A surface that mixes oily side chains with acidic ones and exposed backbone poses an awkward chemical problem: a binder has to cover the nonpolar parts without burying polar groups that have no partner. The surface here belonged to a SAM domain-containing protein from Diversisporales, and the binder was an antibody Fv. Any effect on binding described below is an estimate from modeled structures, and none has been tested experimentally.

Target: MSNLPTVEHVKTWSQEDVKIFLQNNKIELDLEDKDIEILYNQKVKGSNFFDFTITDFKRWKIPLKPAKKIVKLIKDIQKESTIVIGK

Starting Fv: VH: QVHLVQSGSELKKPGASVKVSCKASGYTLIDKGLKWVRQAPGQGLEWMGWIDTETGEPAYAQGFTGRFVFSLDTSVDTAFLEISSLKTEDTGIYYCATRVLSYSGSPRFYYYSTEVWGRGTLVTVSS VL: QSVLTQPPSASGTPGQSVNISCSGSSSNIGEYNVYWYQQLPGTAPKLLIYRNNVRPSGVPDRFSGSKSDTSASLAISGLRSEDEADYYCATVDSNQNQVLFGGGTKLTVL

Co-folded model of the target and the binder:
């Protein structure tokens, strides 16, 4: 993914913003519409986006492959911020 | 486009102090971290640390926790590097740098697009 | 003490390809994103690659980055005389809790 949002901006996202972002990245994340709807119904939004783990996604019956890609995406977004902060 | 404008060259004697400025200008969203990098003559880049431009909280690399002070004057969008008790080994070029944010429209978010550097400030410490 | 190791020099002829290595450890390259900087003679460094392999706008596609395990590489294809510069890798190190720069590689185009 060439354009990664900042942690700070992601934290402001509504459920709808998260849904649109995931829809725009469906192919790269190996997501299907049913999986995105599951995440929407679990109230995934910016304020909780970084708290979810592979275990949470498995509990919600998200397939393992897209679940791993979402966890990697979360880490990639956080890594960019970590380098900037440097603490 | 953002520019980081640094103050001019400084010639100092050992024991003196110097204050280098780095002024942000232009209309572009920049990262909240402003970095300081040193380059001694003929040498490589050396990480000095950074300052959070929102809180003013500095973070210093190893070896830069004593005589080096990062600060801000937000009224004029300017960061400062102050070096006290100058030594001849402080001679070098001092750069400021920051990441630049660009904006996406759907969904709306900011992302890191590039990084801008000041031209550098040469500080020469010589007896 | 963690360091990022680069060869001190590299060379090639116009049109050739060259790779510049950056060797680190699990506490830096193995865990964090790698950045590459180009410093033309007498100028400030310029960001060439971020997030291991992403080019900022305006950087030609003949520059590419990669990493594997604890090492990173900058590849430059179709060498041109204007590519003659110093090249630095950079990343975070969790043991030192700070950014590290490699020692730099002086690229000569013969």
């Amino acid at each position: 993914m060439s354009n990664l949002p900042t942690v700070e901006h992601v934290k402001t996202w509504s459920q709808e913003d998260v849904k649109i972002f995931l829809q725009n990245n469906k192919i790269e994340l190996d997501l299907e519409d049913k999986d995105i709807e599951i995440l929407y119904n679990q109230k995934v939004k910016g304020s909780n986006f970084f708290d979810f783990t592979i275990t949470d996604f498995k509990r919600w019956k998200i397939p393992l492959k897209p679940a791993k890609k979402i966890v990697k995406l979360i880490k990639d977004i956080q890594k960019e911020s970590t380098i900037v902060i440097g603490k | 486009q953002v520019h980081l404008v640094q103050s001019g060259s400084e010639l100092k004697k050992p024991g003196a102090s110097v204050k280098v400025s780095c002024k942000a200008s232009g209309y572009t969203l920049i990262d909240k971290g402003l970095k300081w990098v040193r380059q001694a003559p003929g040498q490589g880049l050396e990480w000095m640390g950074w300052i959070d431009t929102e809180t003013g909280e500095p973070a210093y690399a190893q070896g830069f926790t004593g005589r080096f002070v990062f600060s801000l004057d937000t009224s004029v969008d300017t960061a400062f590097l102050e070096i006290s008790s100058l030594k001849t080994e402080d001679t070098g070029i001092y750069y400021c740098a920051t990441r630049v944010l660009s904006y996406s429209g759907s969904p709306r978010f900011y992302y890191y697009s590039t990084e801008v550097w000041g031209r550098g400030t040469l500080v020469t410490v010589s007896s | 003490q963690s360091v990022l190791t680069q060869p001190p020099s590299a060379s090639g002829t116009p049109g050739q390809s060259v790779n510049i290595s950056c060797s680190g450890s699990s506490s830096n390259i193995g865990e964090y994103n790698v950045y590459w900087y180009q410093q033309l003679p007498g100028t400030a460094p310029k960001l060439l690659i971020y997030r291991n392999n992403v080019r900022p706008s305006g950087v030609p596609d003949r520059f590419s980055g990669s990493k594997s395990d604890t090492s990173a590489s900058l590849a430059i294809s179709g060498l041109r005389s204007e590519d003659e510069a110093d090249y630095y890798c950079a990343t975070v190190d969790s043991n030192q809790n700070q950014v590290l720069f490699g020692g730099g590689t002086k690229l000569t185009v013969l």

Numbering runs sequentially along each chain. Binder residues carry VH or VL, and all others are the target's. At the outset, the VH CDR-H3 loop lay against Pro5, His9, Trp13, Ile20 and Phe21, while VH Lys32 and VH Arg99 formed salt bridges with Glu8 and Glu80. Other binder residues met both ends of the target chain. Each variant was built on and compared with the parent, the best design up to that point.

Changing VH Pro107 to Tyr and VH Phe109 to Val was predicted to diminish binding. The proline had rested on Trp13, Ile20 and Phe21, and the phenylalanine on Pro5, His9, Trp13 and Phe21. The variant had no reliable placement, so its contacts were unknown. Tyrosine may have crowded this patch, or valine may have left it underfilled.

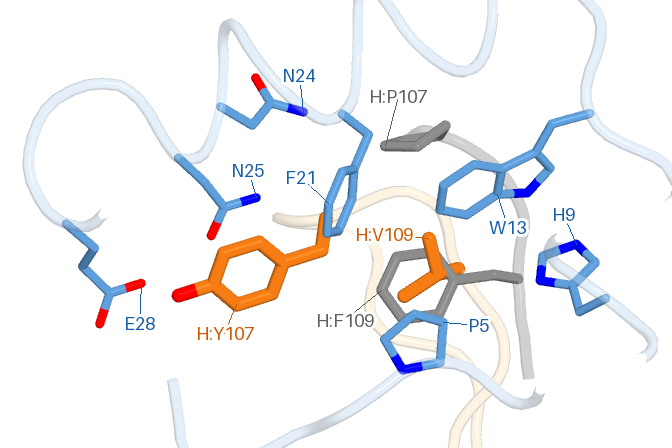
VH Pro107 to Tyr and VH Phe109 to Val near Pro5, His9, Trp13 and Phe21, with old side chains gray, new ones orange and target residues blue. These views use one predicted model apiece and draw its polar contacts as dashes; the description keeps to bonds found in a majority of the models.

With VH Arg99 to Glu and VH Tyr110 to Arg, the Fv was less likely to bind, by the model, and its position became uncertain. The first edit put an acid where a base had paired with Glu80, inviting repulsion. The second removed a ring that lay against His9, at a residue whose backbone hydrogen-bonded to that of Thr6.

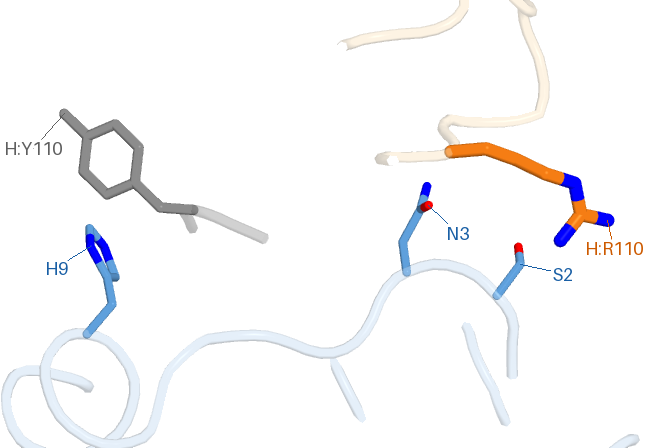
VH Tyr110 to Arg, overlaid on the parent's pose, near Ser2, Asn3 and His9.

VH Phe109 to Gln, paired with VL Arg51 to Leu, also diminished predicted binding. No trustworthy complex emerged, but both edits looked chemically costly. Glutamine brought a polar amide to the patch around Trp13 and Phe21, while leucine could not supply the arginine's hydrogen bonds to the backbone of Met1 and Ser2.

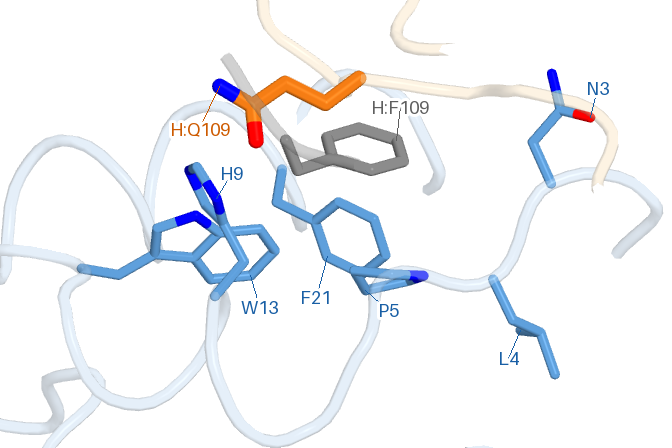
VH Phe109 to Gln, overlaid on the parent's pose, among Pro5, His9, Trp13 and Phe21.

A variant with VH Asp31 to Glu and VL Asn97 to Gln was less likely to bind, by the model. Each edit added just one methylene. The aspartate had only grazed Val84, but the asparagine had hydrogen-bonded to the Lys87 backbone, and extra length could have spoiled that geometry. Without a dependable pose, this remained a guess.

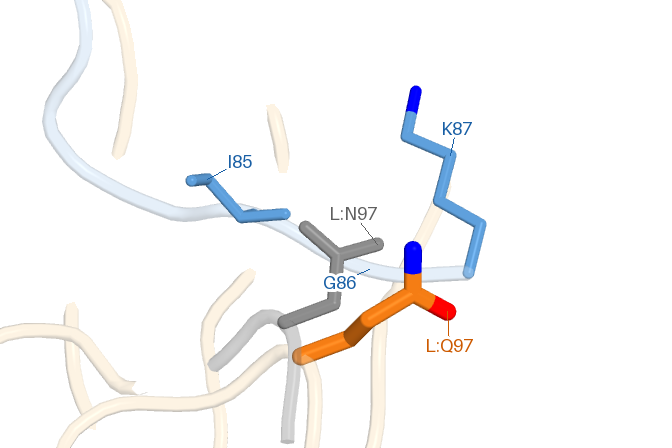
VL Asn97 to Gln beside Ile85, Gly86 and Lys87.

Predicted binding diminished with VH Tyr111 to Pro and VL Asn33 to Arg, and the model could not settle on a complex. The tyrosine had leaned on Asn3; proline removed its ring and would have constrained the loop. The asparagine had sat loosely by Lys79, Glu80 and Ile83, where arginine would face a positive neighbor as well as a negative one.

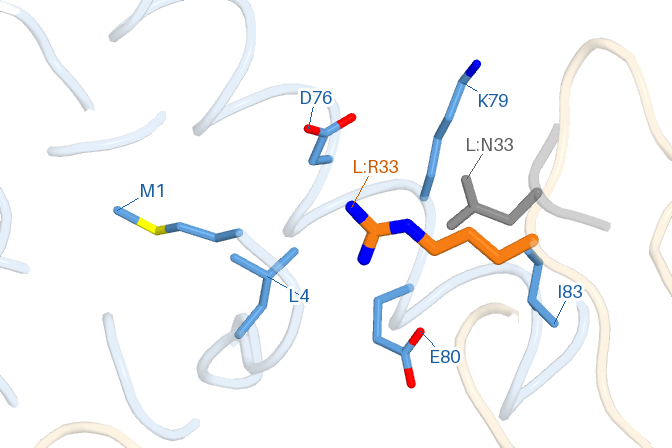
VL Asn33 to Arg near Asp76, Lys79, Glu80 and Ile83.

Taking VH Phe109 to Thr and VH Tyr111 to Leu left the Fv less likely to bind, by the model. These edits stripped CDR-H3 of the rings that had met the Trp13 patch and Asn3. The resulting pose was unreliable, but the smaller side chains plausibly covered too little surface.

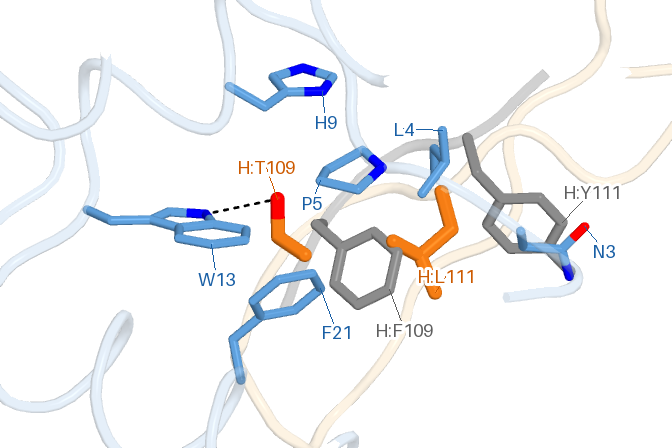
VH Phe109 to Thr and VH Tyr111 to Leu near Asn3, Pro5, Trp13 and Phe21.

VL Asn33 to Asp together with VL Val92 to Trp was predicted to diminish binding, with no clear docking arrangement. Aspartate put a negative charge near Glu80. The valine had made no lasting target contact, so the bulky tryptophan, if it mattered, may have disturbed the neighboring loops.

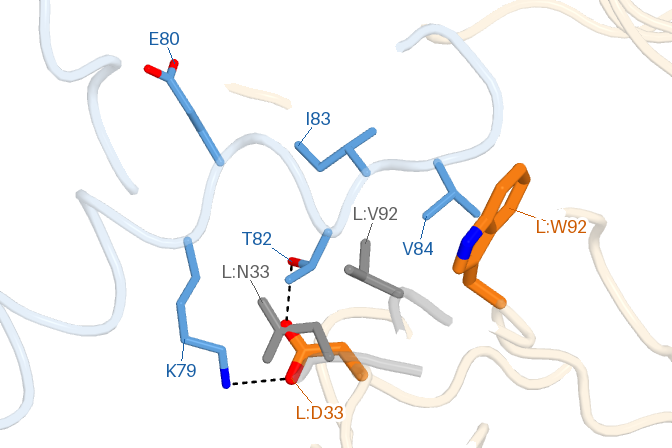
VL Asn33 to Asp and VL Val92 to Trp near Lys79, Glu80, Ile83 and Val84.

The combination of VH Trp50 to Phe, VL Tyr35 to Ile and VL Arg51 to Glu was less likely to bind, by the model. Phenylalanine lacked the ring NH with which tryptophan could bond to the Ile85 backbone, the tyrosine had covered Ile83, and glutamate could not donate hydrogen bonds to Met1 and Ser2. With the placement unresolved, none could be singled out.

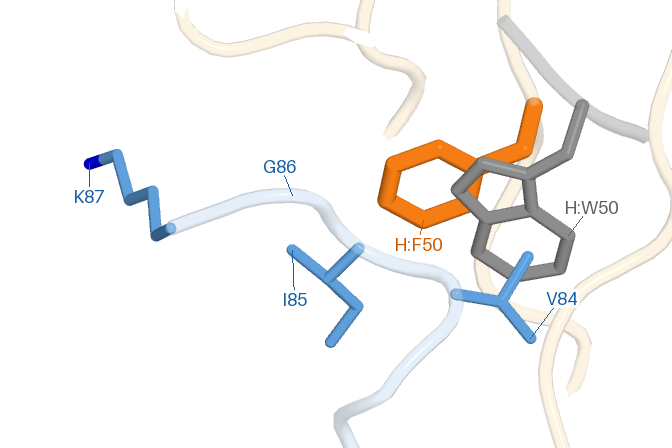
VH Trp50 to Phe beside Val84, Ile85, Gly86 and Lys87.

VH Trp50 to Leu, VH Arg108 to Leu and VL Tyr32 to Gln were together predicted to boost binding, and this variant became the parent. VH Leu50 gave up the hydrogen bond to Ile85 and shifted from covering Ile85 through Lys87 to covering Ile83 through Ile85, a nonpolar run suited to leucine. VH Lys32, VH Trp47 and VH Ala59 joined it on that stretch. Better packing there may have outweighed the loss of the VH Arg99 salt bridge and the VL Tyr35 contact with Ile83. VH Leu108 only brushed His9 and Trp13, where arginine had made backbone hydrogen bonds, and VL position 32 stayed out of steady contact.

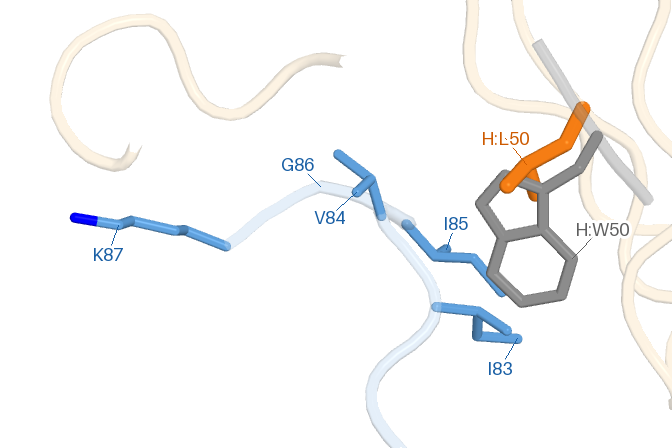
VH Trp50 to Leu along the stretch from Ile83 to Lys87.

Adding VH Thr53 to Leu and VL Gln98 to Asn made the Fv more likely to bind, by the model, and both were kept. The contacts did not explain why. VH position 53 had no stable target contact before or after, VL position 98 traded a glancing touch on Val84 for one on Ile85, and VH Lys32 and VH Trp47 lost their new packing.

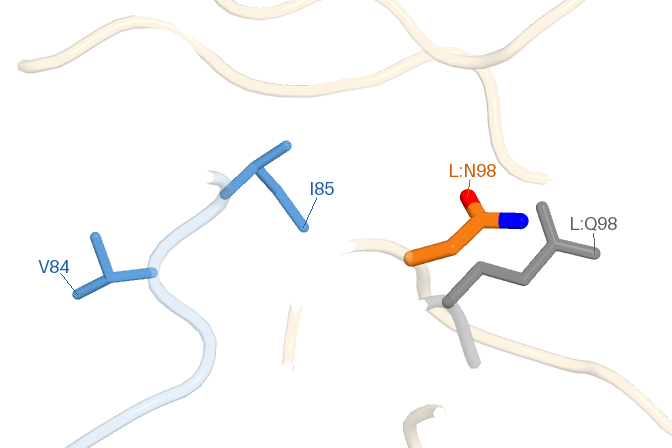
VL Gln98 to Asn near Val84 and Ile85.

The pair VH Lys32 to Arg and VH Tyr111 to Phe boosted predicted binding and was carried forward. The lysine had lost steady contact, whereas the longer arginine lay on Ile83. Phenylalanine still met Asn3, suggesting that this contact did not need a hydroxyl. Elsewhere, VH Arg99 regained its salt bridge with Glu80, VH Asp31 hydrogen-bonded to Thr82, and VH Glu54 no longer sat close to the like-charged Glu8. The benefit may have been spread across these adjustments.

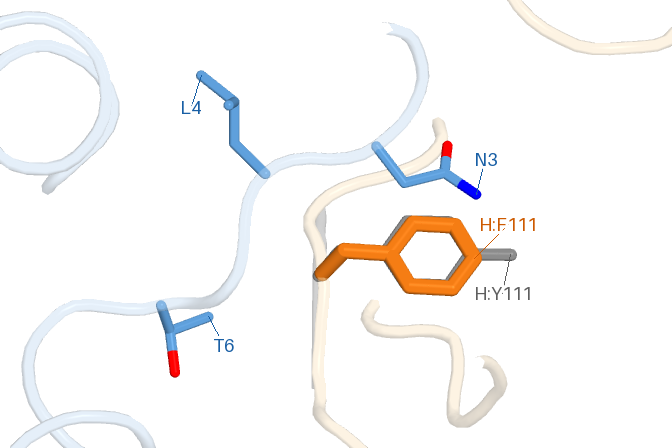
VH Tyr111 to Phe beside Asn3, Leu4 and Thr6.

With VH Pro107 to Gly and VH Leu108 to Arg, the variant was far more likely to bind, by the model, and replaced the parent. The pose shifted. Glycine gave up the proline's contacts with Ile20 and Phe21, but the restored arginine formed a salt bridge with Asp17 and lay along Ile20, where leucine had merely skimmed His9. VH Phe109 gained contact with Asp17, and VH Leu101 with Thr6, although VH Asp31 left Thr82 and came near the like-charged Glu8. The starting Fv had the same arginine without this bridge, so glycine's flexibility may have helped it reach Asp17.

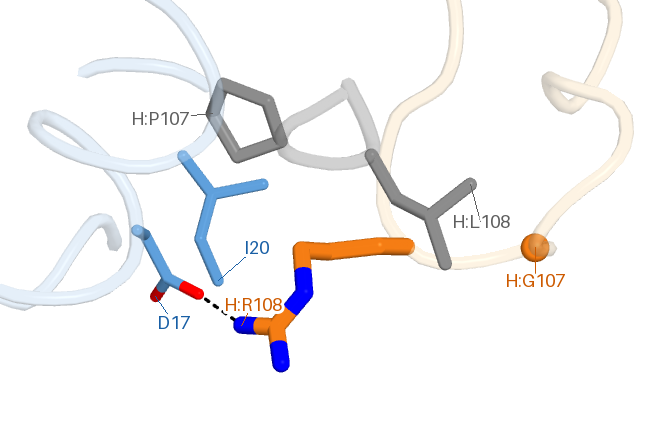
VH Pro107 to Gly and VH Leu108 to Arg near Asp17 and Ile20, with the old binder overlaid on the new pose.

VH Phe109 to Tyr, VL Asn33 to His and VL Arg51 to Ile were predicted to diminish binding sharply, leaving no credible pose. The phenylalanine had been nestled against Trp13, Asp17, Ile20 and Phe21, perhaps with no room for a hydroxyl. The VL edits also put at risk the asparagine's hydrogen bond to Glu80 and removed the arginine's hold on Met1 and Ser2.

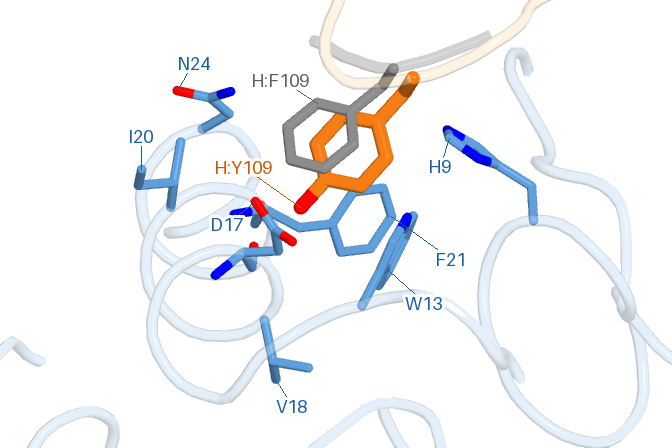
VH Phe109 to Tyr, overlaid on the parent's pose, among Trp13, Asp17, Ile20 and Phe21.

After VH Arg32 to Asp, VH Tyr110 to Arg and VL Asn33 to Gly, the Fv was much less likely to bind, by the model. VH Arg32 had by now been paired with Glu8, so aspartate would have turned attraction into repulsion. The ring on His9 and the amide bonded to Glu80 were also gone. The complex was too uncertain to apportion the loss.

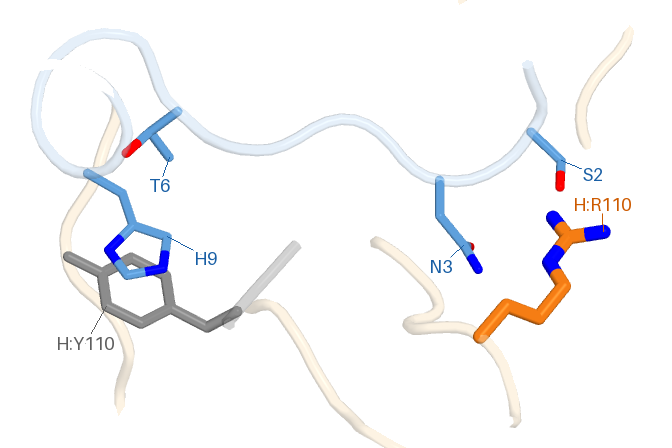
VH Tyr110 to Arg, overlaid on the parent's pose, near Asn3, Thr6 and His9.

Predicted binding diminished greatly with VH Phe109 to Trp and VL Tyr50 to Phe. Tryptophan kept Trp13 and Phe21 but left Asp17 and Ile20, instead touching Pro5 and hydrogen-bonding to the Asn3 backbone. The pose moved, and the Glu80 salt bridge passed from VH Arg99 to VL Arg51. The VL framework tyrosine had made only faint contacts, so the larger ring was the likelier cause.

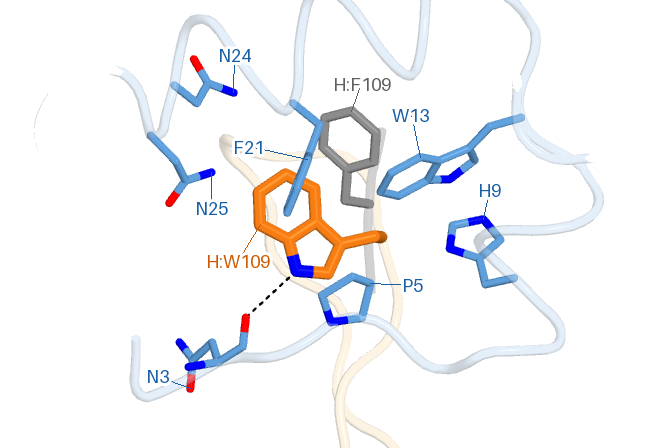
VH Phe109 to Trp near Asn3, Pro5, Trp13 and Phe21.

A variant carrying VH Arg32 to Ser, VH Leu50 to Ser and VL Tyr35 to Lys was less likely to bind, by the model. VH Ser32 lost the Glu8 salt bridge and scarcely reached Ile83, while VH Ser50 exchanged packing on Ile83 for a hydrogen bond to the Val84 backbone. The tyrosine had both covered and hydrogen-bonded to Glu80, yet lysine made no steady contact despite its complementary charge. New hydrogen bonds apparently did not repay these losses.

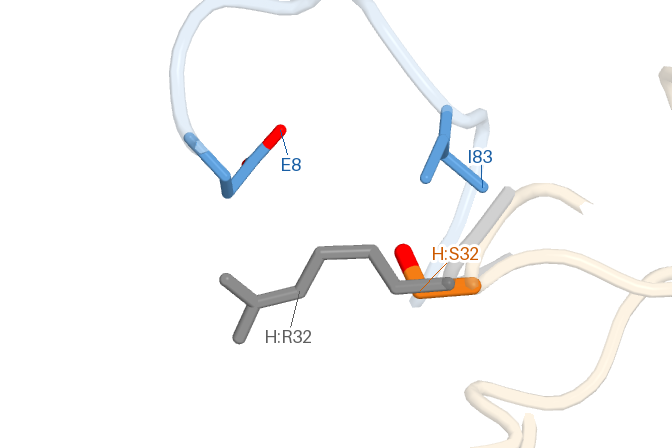
VH Arg32 to Ser beside Glu8 and Ile83.

VH Phe109 to Trp, this time with VL Gln32 to Glu, was predicted to diminish binding severely. Tryptophan again traded Asp17 and Ile20 for Asn3 and Pro5, and VH Arg32 lost its bridge to Glu8. VL position 32 only grazed Lys79 either way. The same rearrangement with a different companion edit strengthened the inference that tryptophan fitted poorly.

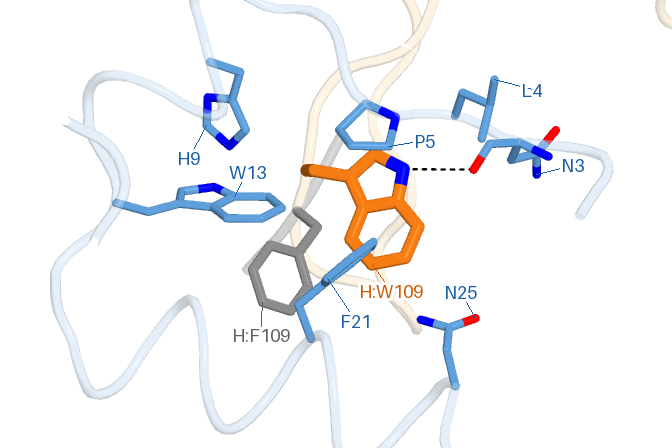
VH Phe109 to Trp among Asn3, Pro5, His9, Trp13 and Phe21.

The edits VH Tyr112 to Phe and VL Tyr50 to Glu made the Fv less likely to bind, by the model. Phenylalanine preserved the backbone hydrogen bond with Leu4 and the packing on Leu4, Pro5, Thr6 and Glu80. The glutamate, however, brought a negative charge close to Glu80, making repulsion the more plausible explanation.

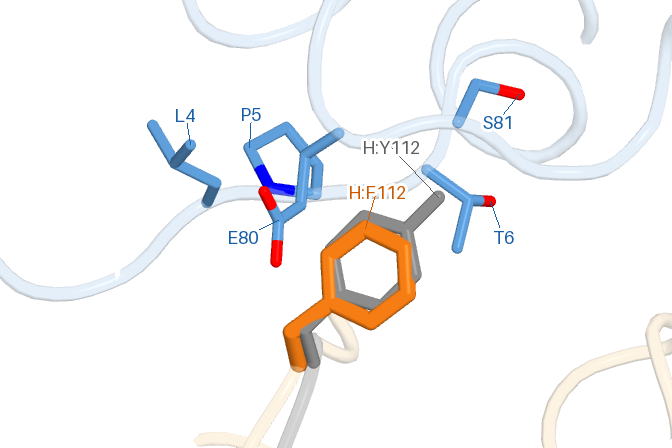
VH Tyr112 to Phe against Leu4, Pro5, Thr6 and Glu80.

The best design overall was therefore the parent that gained VH Gly107 and recovered VH Arg108. It also carried VH Arg32, VH Leu50, VH Leu53, VH Phe111, VL Gln32 and VL Asn98. By the model, it was far more likely to bind than the starting Fv, and its interface was predicted with confidence.

Final Fv: VH: QVHLVQSGSELKKPGASVKVSCKASGYTLIDRGLKWVRQAPGQGLEWMGLIDLETGEPAYAQGFTGRFVFSLDTSVDTAFLEISSLKTEDTGIYYCATRVLSYSGSGRFYFYSTEVWGRGTLVTVSS VL: QSVLTQPPSASGTPGQSVNISCSGSSSNIGEQNVYWYQQLPGTAPKLLIYRNNVRPSGVPDRFSGSKSDTSASLAISGLRSEDEADYYCATVDSNQNNVLFGGGTKLTVL

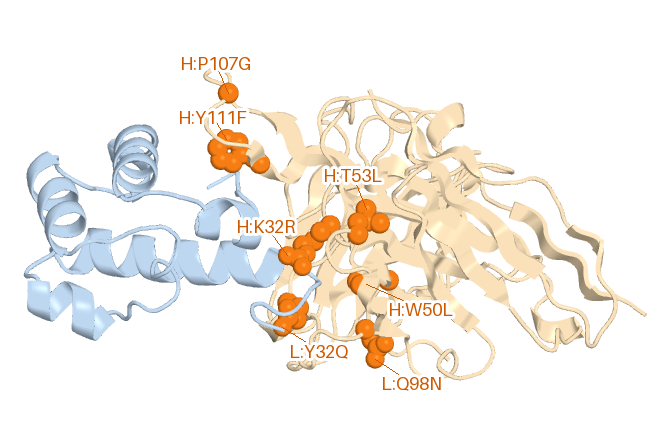
The whole final complex, with the target pale blue, the binder pale orange and side chains that differ from the start as orange spheres.

The predictions favored an aromatic CDR-H3 backed by well-placed positive charges, although edits always came in groups and individual preferences remained inferences. The patch around Trp13, Ile20 and Phe21 suited phenylalanine at VH 109; every variant with a smaller, more polar or larger residue there fared worse. VH Tyr110, VH Phe111 and VH Tyr112 laid rings along Asn3 through Thr6 and on His9, supported by backbone hydrogen bonds. Arginines at VH 32, 99 and 108 answered Glu8, Glu80 and Asp17, with a flexible glycine at VH 107. Ile83 suited a nonpolar partner such as VH Leu50. Glu80 also took hydrogen bonds from VL Asn33 and VL Tyr35, while VL Arg51 held the backbone of Met1 and Ser2. The predictions argued against adding acids near Glu8 or Glu80, stripping the rings from CDR-H3, and giving up fitted nonpolar contact merely to gain a hydrogen bond.